User: A phenylalanine sits on a loop just past a strand in my target, a glycosyltransferase from Bacteroidales. How does my 74-residue minibinder meet that surface?

Target: DKLTFFQQADIFALPTFNECFPLVLLEAMEQGLPCISSAVGGTPEIVDEGKTGFLVPCKEVHPLAERIGLLLNNETLRQQMGKAGKKKFENKYTLQCFENNFKKCLEKCLEAE

Starting binder: SKEEELEEAIEEFREAMLELAEKSGSVRVAIRRKGMSEDELIEKFQEFAEIMRKMYEEAESSNRPYYFYIHSHN

Here is the predicted structure of the unmutated complex.
Amino acid sequence: DKLTFFQQADIFALPTFNECFPLVLLEAMEQGLPCISSAVGGTPEIVDEGKTGFLVPCKEVHPLAERIGLLLNNETLRQQMGKAGKKKFENKYTLQCFENNFKKCLEKCLEAE
Amino acid sequence: SKEEELEEAIEEFREAMLELAEKSGSVRVAIRRKGMSEDELIEKFQEFAEIMRKMYEEAESSNRPYYFYIHSHN
């Protein structure tokens, strides 16, 4: 059902006040969904404003309705942002990319000796 | 106009969603825009705003997120 949740949708919104690093954004990006997220915790690192989605201030969320409306009315933008988000996910957040970066960091530490 | 009605429905939905998110800690929303007319969008945003307001009355701060999937029944 969670996979169906993302696969059938074409917009994802995370208006949260309490999340530090919401893995759910990564799941949405993996499925090619443009994301509108509160700018809290690690979300500014995950969402690239204007490219993969939109960040809205958590204390002042007046633009949230505007961003929802914008994505509802612009299929090309939804597809462009979703594609950009999926590409970022594939380049940065896959388990394989994480393991490769960790191995490189370890190698550098060993070489510094 | 229809555009104004949709804007009002989205704003009403936004208000309900943010109130629930503030009280509960986490709300997650997915929308399937494809296949819905503007009339259907208006109806669904009004419907989910009412659902969220009812959940707000019973909401407690918890670790379980609320998930909403807005789509047509077709």

Advisor: The binder's first helix reaches that residue, Phe17, and lies against the target helix bearing Leu64, Ala65, Ile68 and Leu72. Its first strand pairs with the target's Asp10 to Ala13. All structures here are computed, so every effect on binding is a prediction, not a measurement. Each round mutates the template, the best binder so far.

User: What happens with methionine 17 to histidine, glutamate 22 to glutamine and alanine 30 to glycine?

Advisor: Predicted affinity decreases sharply, and no reliable pose emerges. In the template, Met17 rests on target Pro15 and Leu64, Glu22 on Phe17, and Ala30 on Phe5. Histidine's polarity or glycine's flexibility in a strand could be responsible.

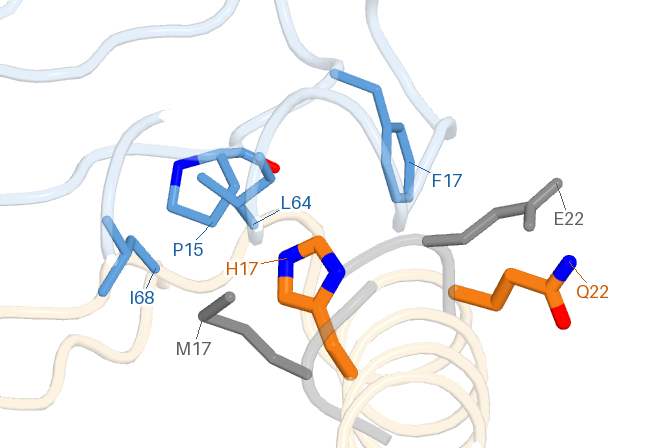
Methionine 17 to histidine and glutamate 22 to glutamine near target Pro15, Phe17 and Leu64, with old side chains gray, new ones orange and the target blue. Each close-up shows one of several predicted models, with close polar atoms joined by dashes; the discussion ignores those that don't recur across predictions.

User: And isoleucine 10 to threonine, glutamate 11 to aspartate and arginine 28 to leucine?

Advisor: This binder is far less likely to bind, by the model, and its placement is uncertain. Ile10 covers target Ala65, Ile68 and Leu72, a greasy patch that threonine may suit poorly. Glu11's faint touch on target Ala65 and Arg28's salt bridge to target Glu19 are also at stake.

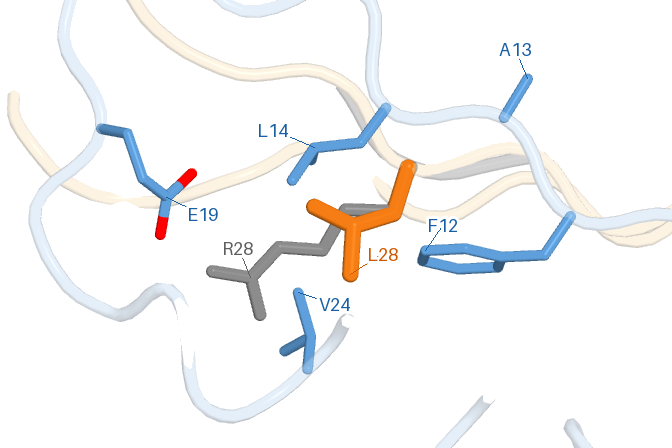
Arginine 28 to leucine near target Phe12, Leu14 and Glu19.

User: Glutamate 11 to tyrosine with arginine 28 to asparagine?

Advisor: The pair underperforms in silico. Tyr11 reaches target Val61 and His62, while Asn28 keeps target Phe12 but gives up Leu14, Val24 and Glu19. Their separate effects are unresolved.

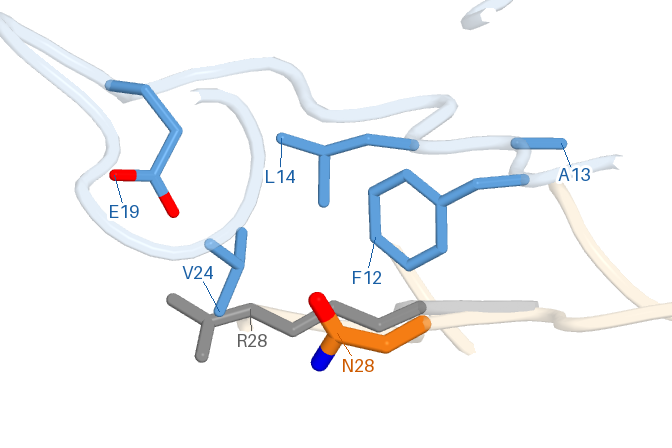
Arginine 28 to asparagine near target Phe12, Glu19 and Val24.

User: How about leucine 18 to phenylalanine, alanine 21 to isoleucine and alanine 30 to valine?

Advisor: Predicted affinity decreases. Phe18 adds target Lys59, Ile21 adds Pro15, and Val30 trades Phe5 for Phe6 and Phe12. Binder Ser26 and Tyr69 each lose a hydrogen bond, so the extra bulk may disturb the fit.

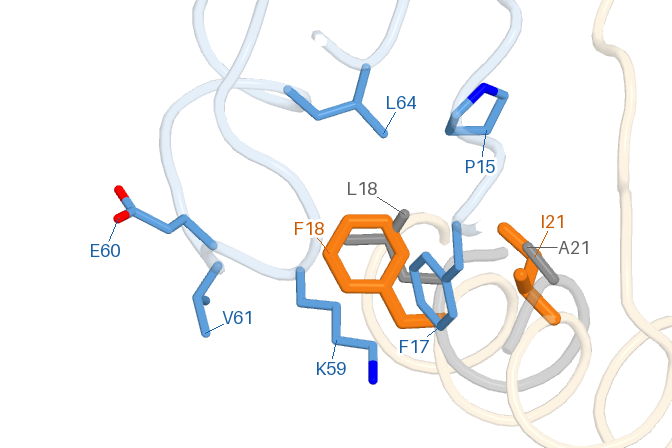
Leucine 18 to phenylalanine and alanine 21 to isoleucine near target Pro15, Phe17 and Leu64.

User: Arginine 14 to alanine and tyrosine 69 to proline?

Advisor: Predicted affinity increases, and this becomes the template. Ala14 keeps arginine's contacts with target Leu64 and Ala65, while binder Glu11 and Glu15 engage target His62 and Val61, perhaps because the helix settles closer. On the second strand, Pro69 retains target Phe5 but loses tyrosine's hydrogen bonds to Gln8.

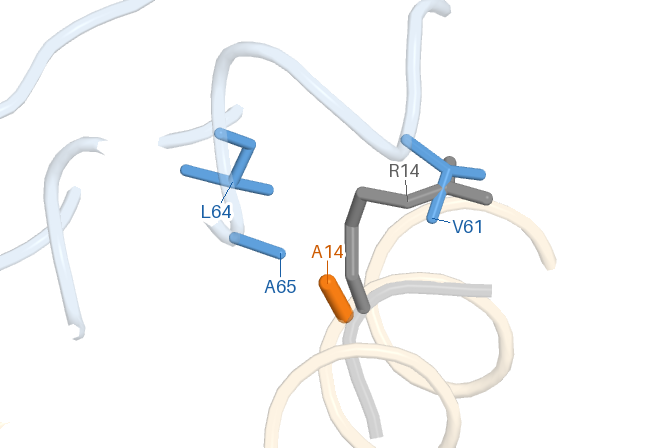
Arginine 14 to alanine near target Val61, Leu64 and Ala65.

User: What of isoleucine 31 to valine and arginine 33 to tryptophan?

Advisor: Together they are predicted to be very harmful. Val31 preserves the strand pairing. Trp33 spreads over target Asp10, Ile11 and Leu71 but lacks arginine's hydrogen bond to the Leu72 backbone. Binder Ile10 and Phe45 also lose target Leu72, suggesting that the large ring displaces them.

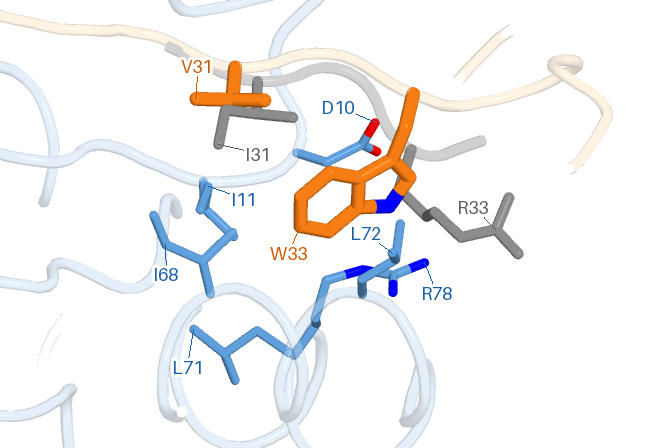
Arginine 33 to tryptophan and isoleucine 31 to valine near target Asp10, Ile11 and Leu72.

User: Glutamate 11 to tyrosine, phenylalanine 45 to leucine and serine 61 to aspartate?

Advisor: The trio outperforms in silico and is carried forward. Tyr11 exchanges a hydrogen bond with target His62 for packing on Val61. Leu45, in the second helix, only grazes target Leu72, and Asp61 has no lasting contact. Binder Phe13 and Met17 gain target Ile68, and Ile31 gains Leu72, so tighter nonpolar packing may explain it.

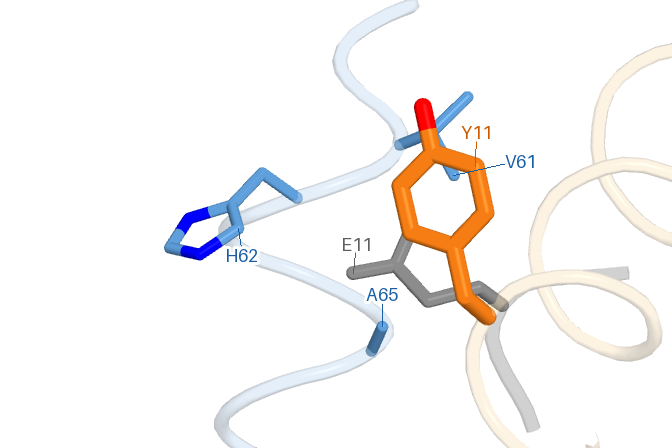
Glutamate 11 to tyrosine near target Val61, His62 and Ala65.

User: Arginine 28 to leucine with lysine 34 to serine?

Advisor: They are predicted to be harmless, but the template stays. Leu28 covers target Phe5, Phe12, Leu14 and Val24, shedding both the Glu19 salt bridge and a like charge near Lys2. Ser34, in a loop, adds a hydrogen bond to target Asp10.

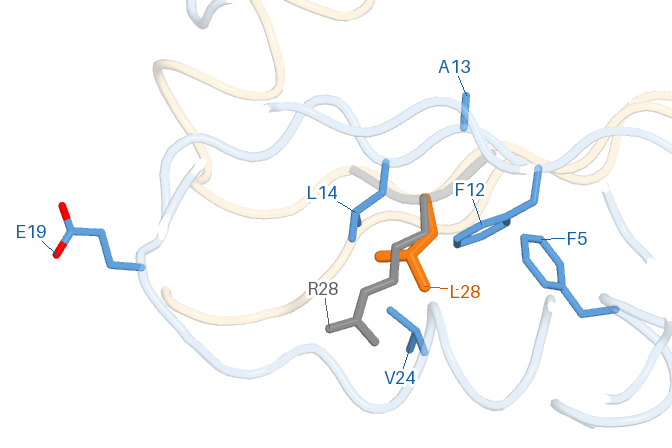
Arginine 28 to leucine near target Phe5, Phe12 and Leu14.

User: Arginine 28 to valine and isoleucine 51 to lysine?

Advisor: Predicted affinity holds steady. Val28 touches only target Phe5 and Phe12, so arginine's longer reach seems dispensable here. Position 51 makes no stable contact.

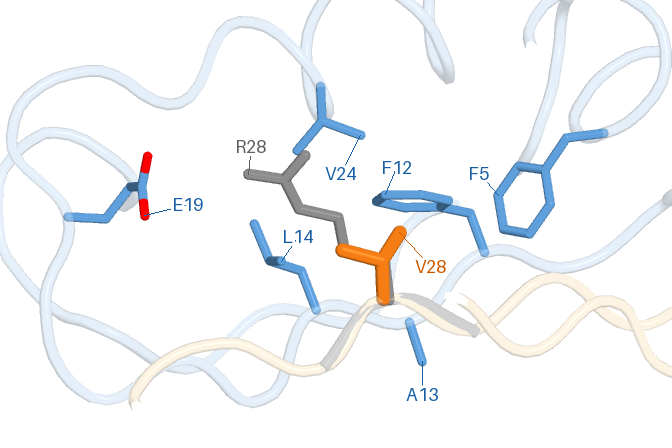
Arginine 28 to valine near target Phe5 and Phe12.

User: Serine 24 to alanine, arginine 28 to asparagine and glutamate 43 to arginine?

Advisor: The result is level with the template in silico. Asn28 retains just target Phe12, and positions 24 and 43 stay clear of the target.

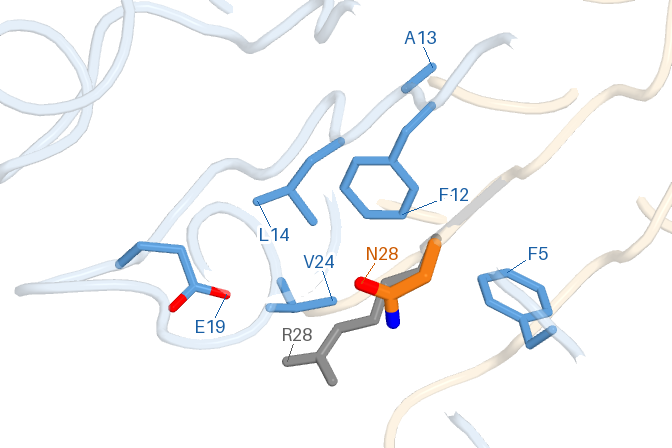
Arginine 28 to asparagine near target Phe12 and Glu19.

User: Leucine 45 to phenylalanine and proline 69 to phenylalanine?

Advisor: Binding is about as likely, by the model. Phe45 regains target Leu72, and Phe69 adds Gln8 and Ala9. Possibly offsetting this, binder Met17 loses target Ile68 and Ile31 loses Leu72.

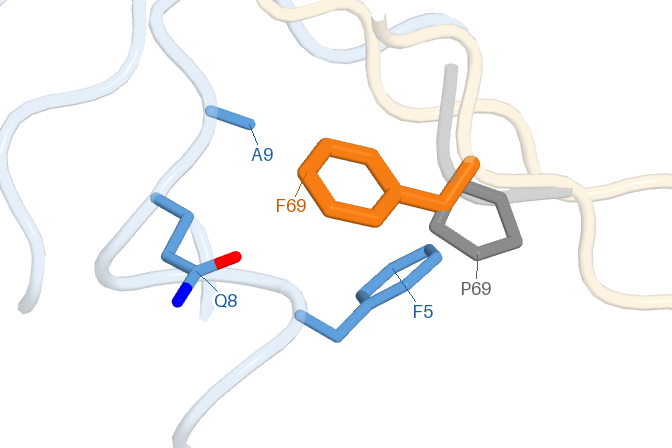
Proline 69 to phenylalanine near target Phe5, Gln8 and Ala9.

User: Tyrosine 11 to glutamate, arginine 28 to alanine and tyrosine 56 to arginine?

Advisor: Predicted affinity barely moves. Glu11 meets target Val61 as tyrosine does, and even Ala28 reaches target Phe12. Position 56 is off the interface, while binder Gly25 and Ser26 gain hydrogen bonds to target Phe17 and Thr16.

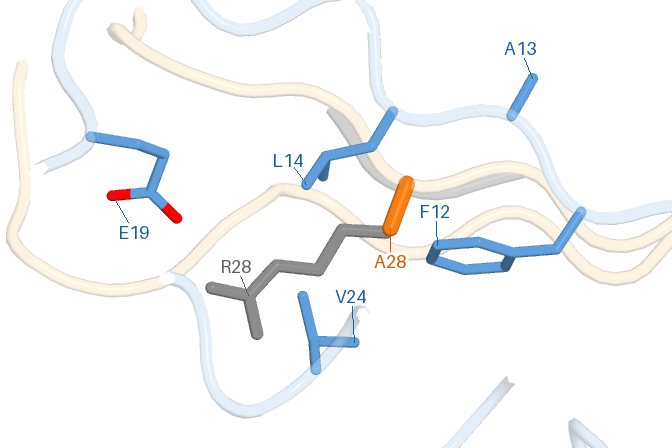
Arginine 28 to alanine near target Phe12 and Leu14.

User: Arginine 28 to asparagine, tyrosine 56 to alanine and proline 65 to serine?

Advisor: This combination is predicted to be helpful and becomes the template. Asn28 sits on target Phe5 and Phe12, binder Ser26 meets target Thr16, and binder Val27 packs against Pro15 and hydrogen-bonds to Thr16. Asparagine brings no gain in its earlier combinations, so Ala56 and Ser65, despite lacking steady contacts, may help by adjusting the fold.

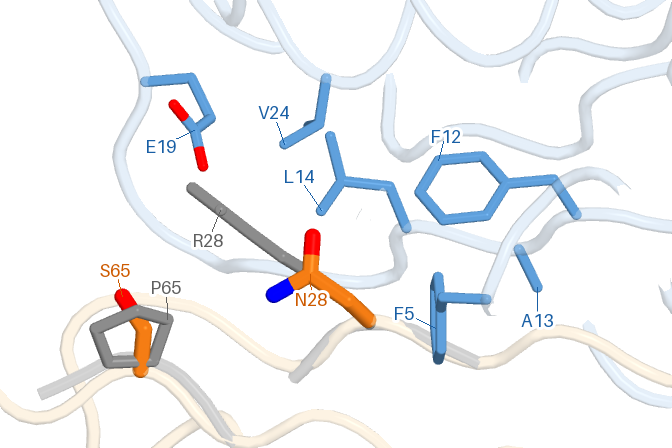
Arginine 28 to asparagine and proline 65 to serine, with target Phe5 and Phe12.

User: Isoleucine 10 to lysine, glutamate 22 to phenylalanine and isoleucine 31 to leucine?

Advisor: Predicted affinity decreases steeply. Lys10 hydrogen-bonds to target Asn73 but leaves Ala65 and Ile68. Phe22 stays on target Phe17, and Leu31 keeps its strand pairing while moving from Leu72 to Ile11. As with threonine, a polar residue on the greasy patch is a plausible cause.

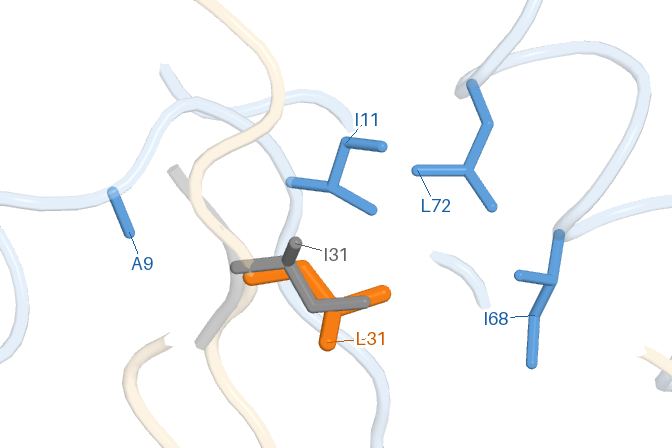
Isoleucine 31 to leucine near target Ile11, Ile68 and Leu72.

User: Serine 26 to alanine, asparagine 28 to proline and leucine 41 to isoleucine?

Advisor: The variant is less likely to bind, by the model. Ala26 adds target Glu19, Pro28 swaps Phe5 for Leu14, and Ile41 keeps Leu72. Binder Val27 loses target Pro15 and Thr16, perhaps because proline distorts the strand.

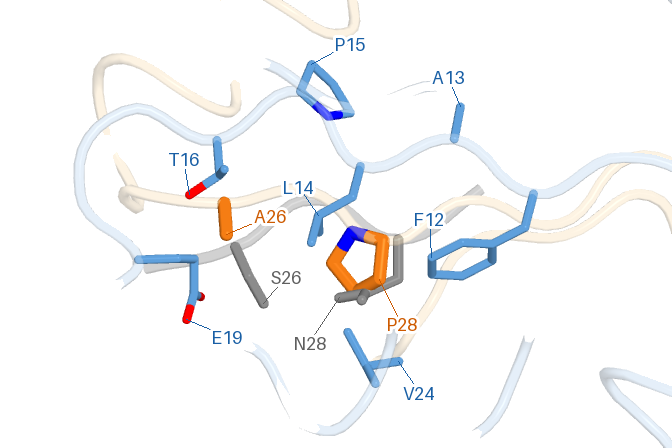
Asparagine 28 to proline and serine 26 to alanine near target Phe12, Leu14 and Thr16.

User: Lysine 34 to serine with glutamate 60 to proline?

Advisor: The pair is predicted to be neutral. Ser34 keeps the backbone hydrogen bond to target Asp10 and adds another, to no evident benefit. Pro60 lies in a loop off the interface.

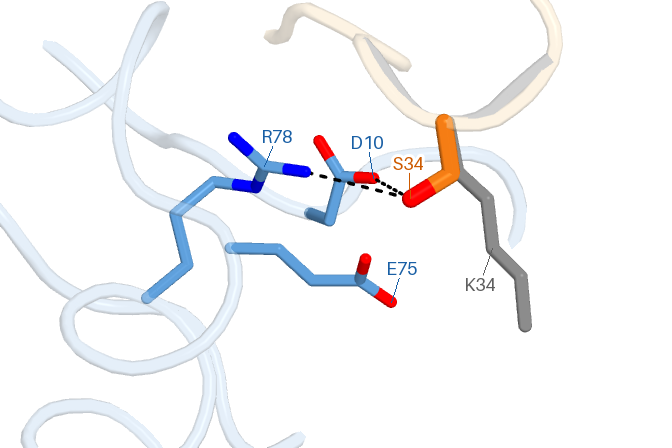
Lysine 34 to serine near target Asp10, Glu75 and Arg78.

User: Asparagine 28 to leucine, arginine 32 to isoleucine and phenylalanine 68 to histidine?

Advisor: This underperforms badly in silico. Leu28 trades target Phe5 for Leu14 and Val24, Ile32 stays on Gln8, and His68 loses a slight touch on Phe5. Binder Ser26 and Val27 slip off target Thr16. Leucine 28 is tolerated earlier, casting suspicion on the other two, though the contacts hardly explain so large a drop.

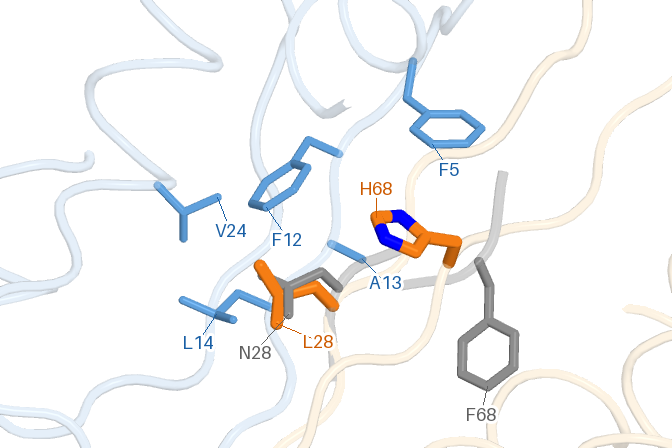
Asparagine 28 to leucine and phenylalanine 68 to histidine near target Phe5, Phe12 and Leu14.

User: Valine 29 to alanine and arginine 32 to tyrosine?

Advisor: These are predicted to be harmful. Ala29 still pairs with target Ala13, and Tyr32 extends from Gln8 to Phe5 and Ala9. However, binder Met17 loses target Ile68 and Val27 loses Pro15. Alanine may support the strand less well than valine.

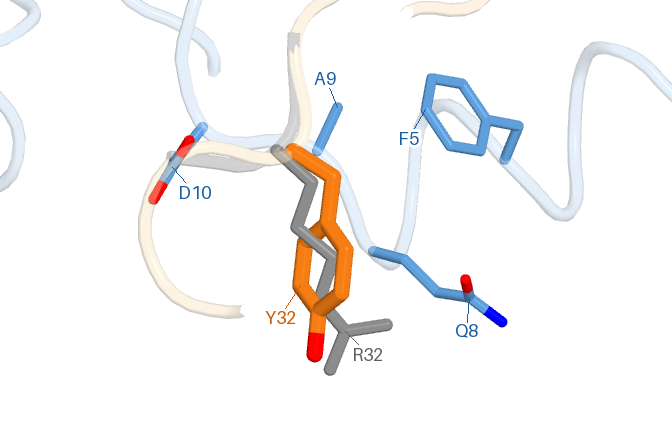
Arginine 32 to tyrosine near target Phe5, Gln8 and Ala9.

User: Which design comes out best, and what does this target want?

Advisor: The best is the template from round 13, which has a confidently modeled interface and far outperforms the start in silico. It carries Tyr11, Ala14, Asn28, Leu45, Ala56, Asp61, Ser65 and Pro69.

Final binder: SKEEELEEAIYEFAEAMLELAEKSGSVNVAIRRKGMSEDELIEKLQEFAEIMRKMAEEAEDSNRSYYFPIHSHN

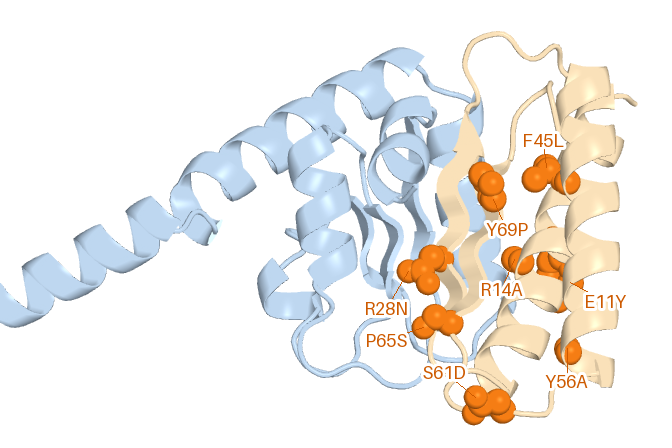
The final complex, with the target pale blue, the binder pale orange and side chains that differ from the start as orange spheres.

The predictions favor a nonpolar helix face, with binder Ile10, Phe13, Met17 and Leu18 against the target helix from Val61 to Leu72, and small alanines at 14 and 21. Beside it, they favor a strand whose Val29 and Ile31 pair with the target backbone, followed by Arg33 hydrogen-bonding to the backbone of target Leu72. Binder position 28 accepts varied side chains without needing a salt bridge, and 11, 34, 45 and 69 also allow alternatives.

Since the mutations come in groups, individual blame is tentative. Still, the models argue against polar residues at binder positions 10 and 17, glycine or proline in the pairing strand, replacing Arg32, and extra bulk at 21, 30 or 33, even when it adds contacts.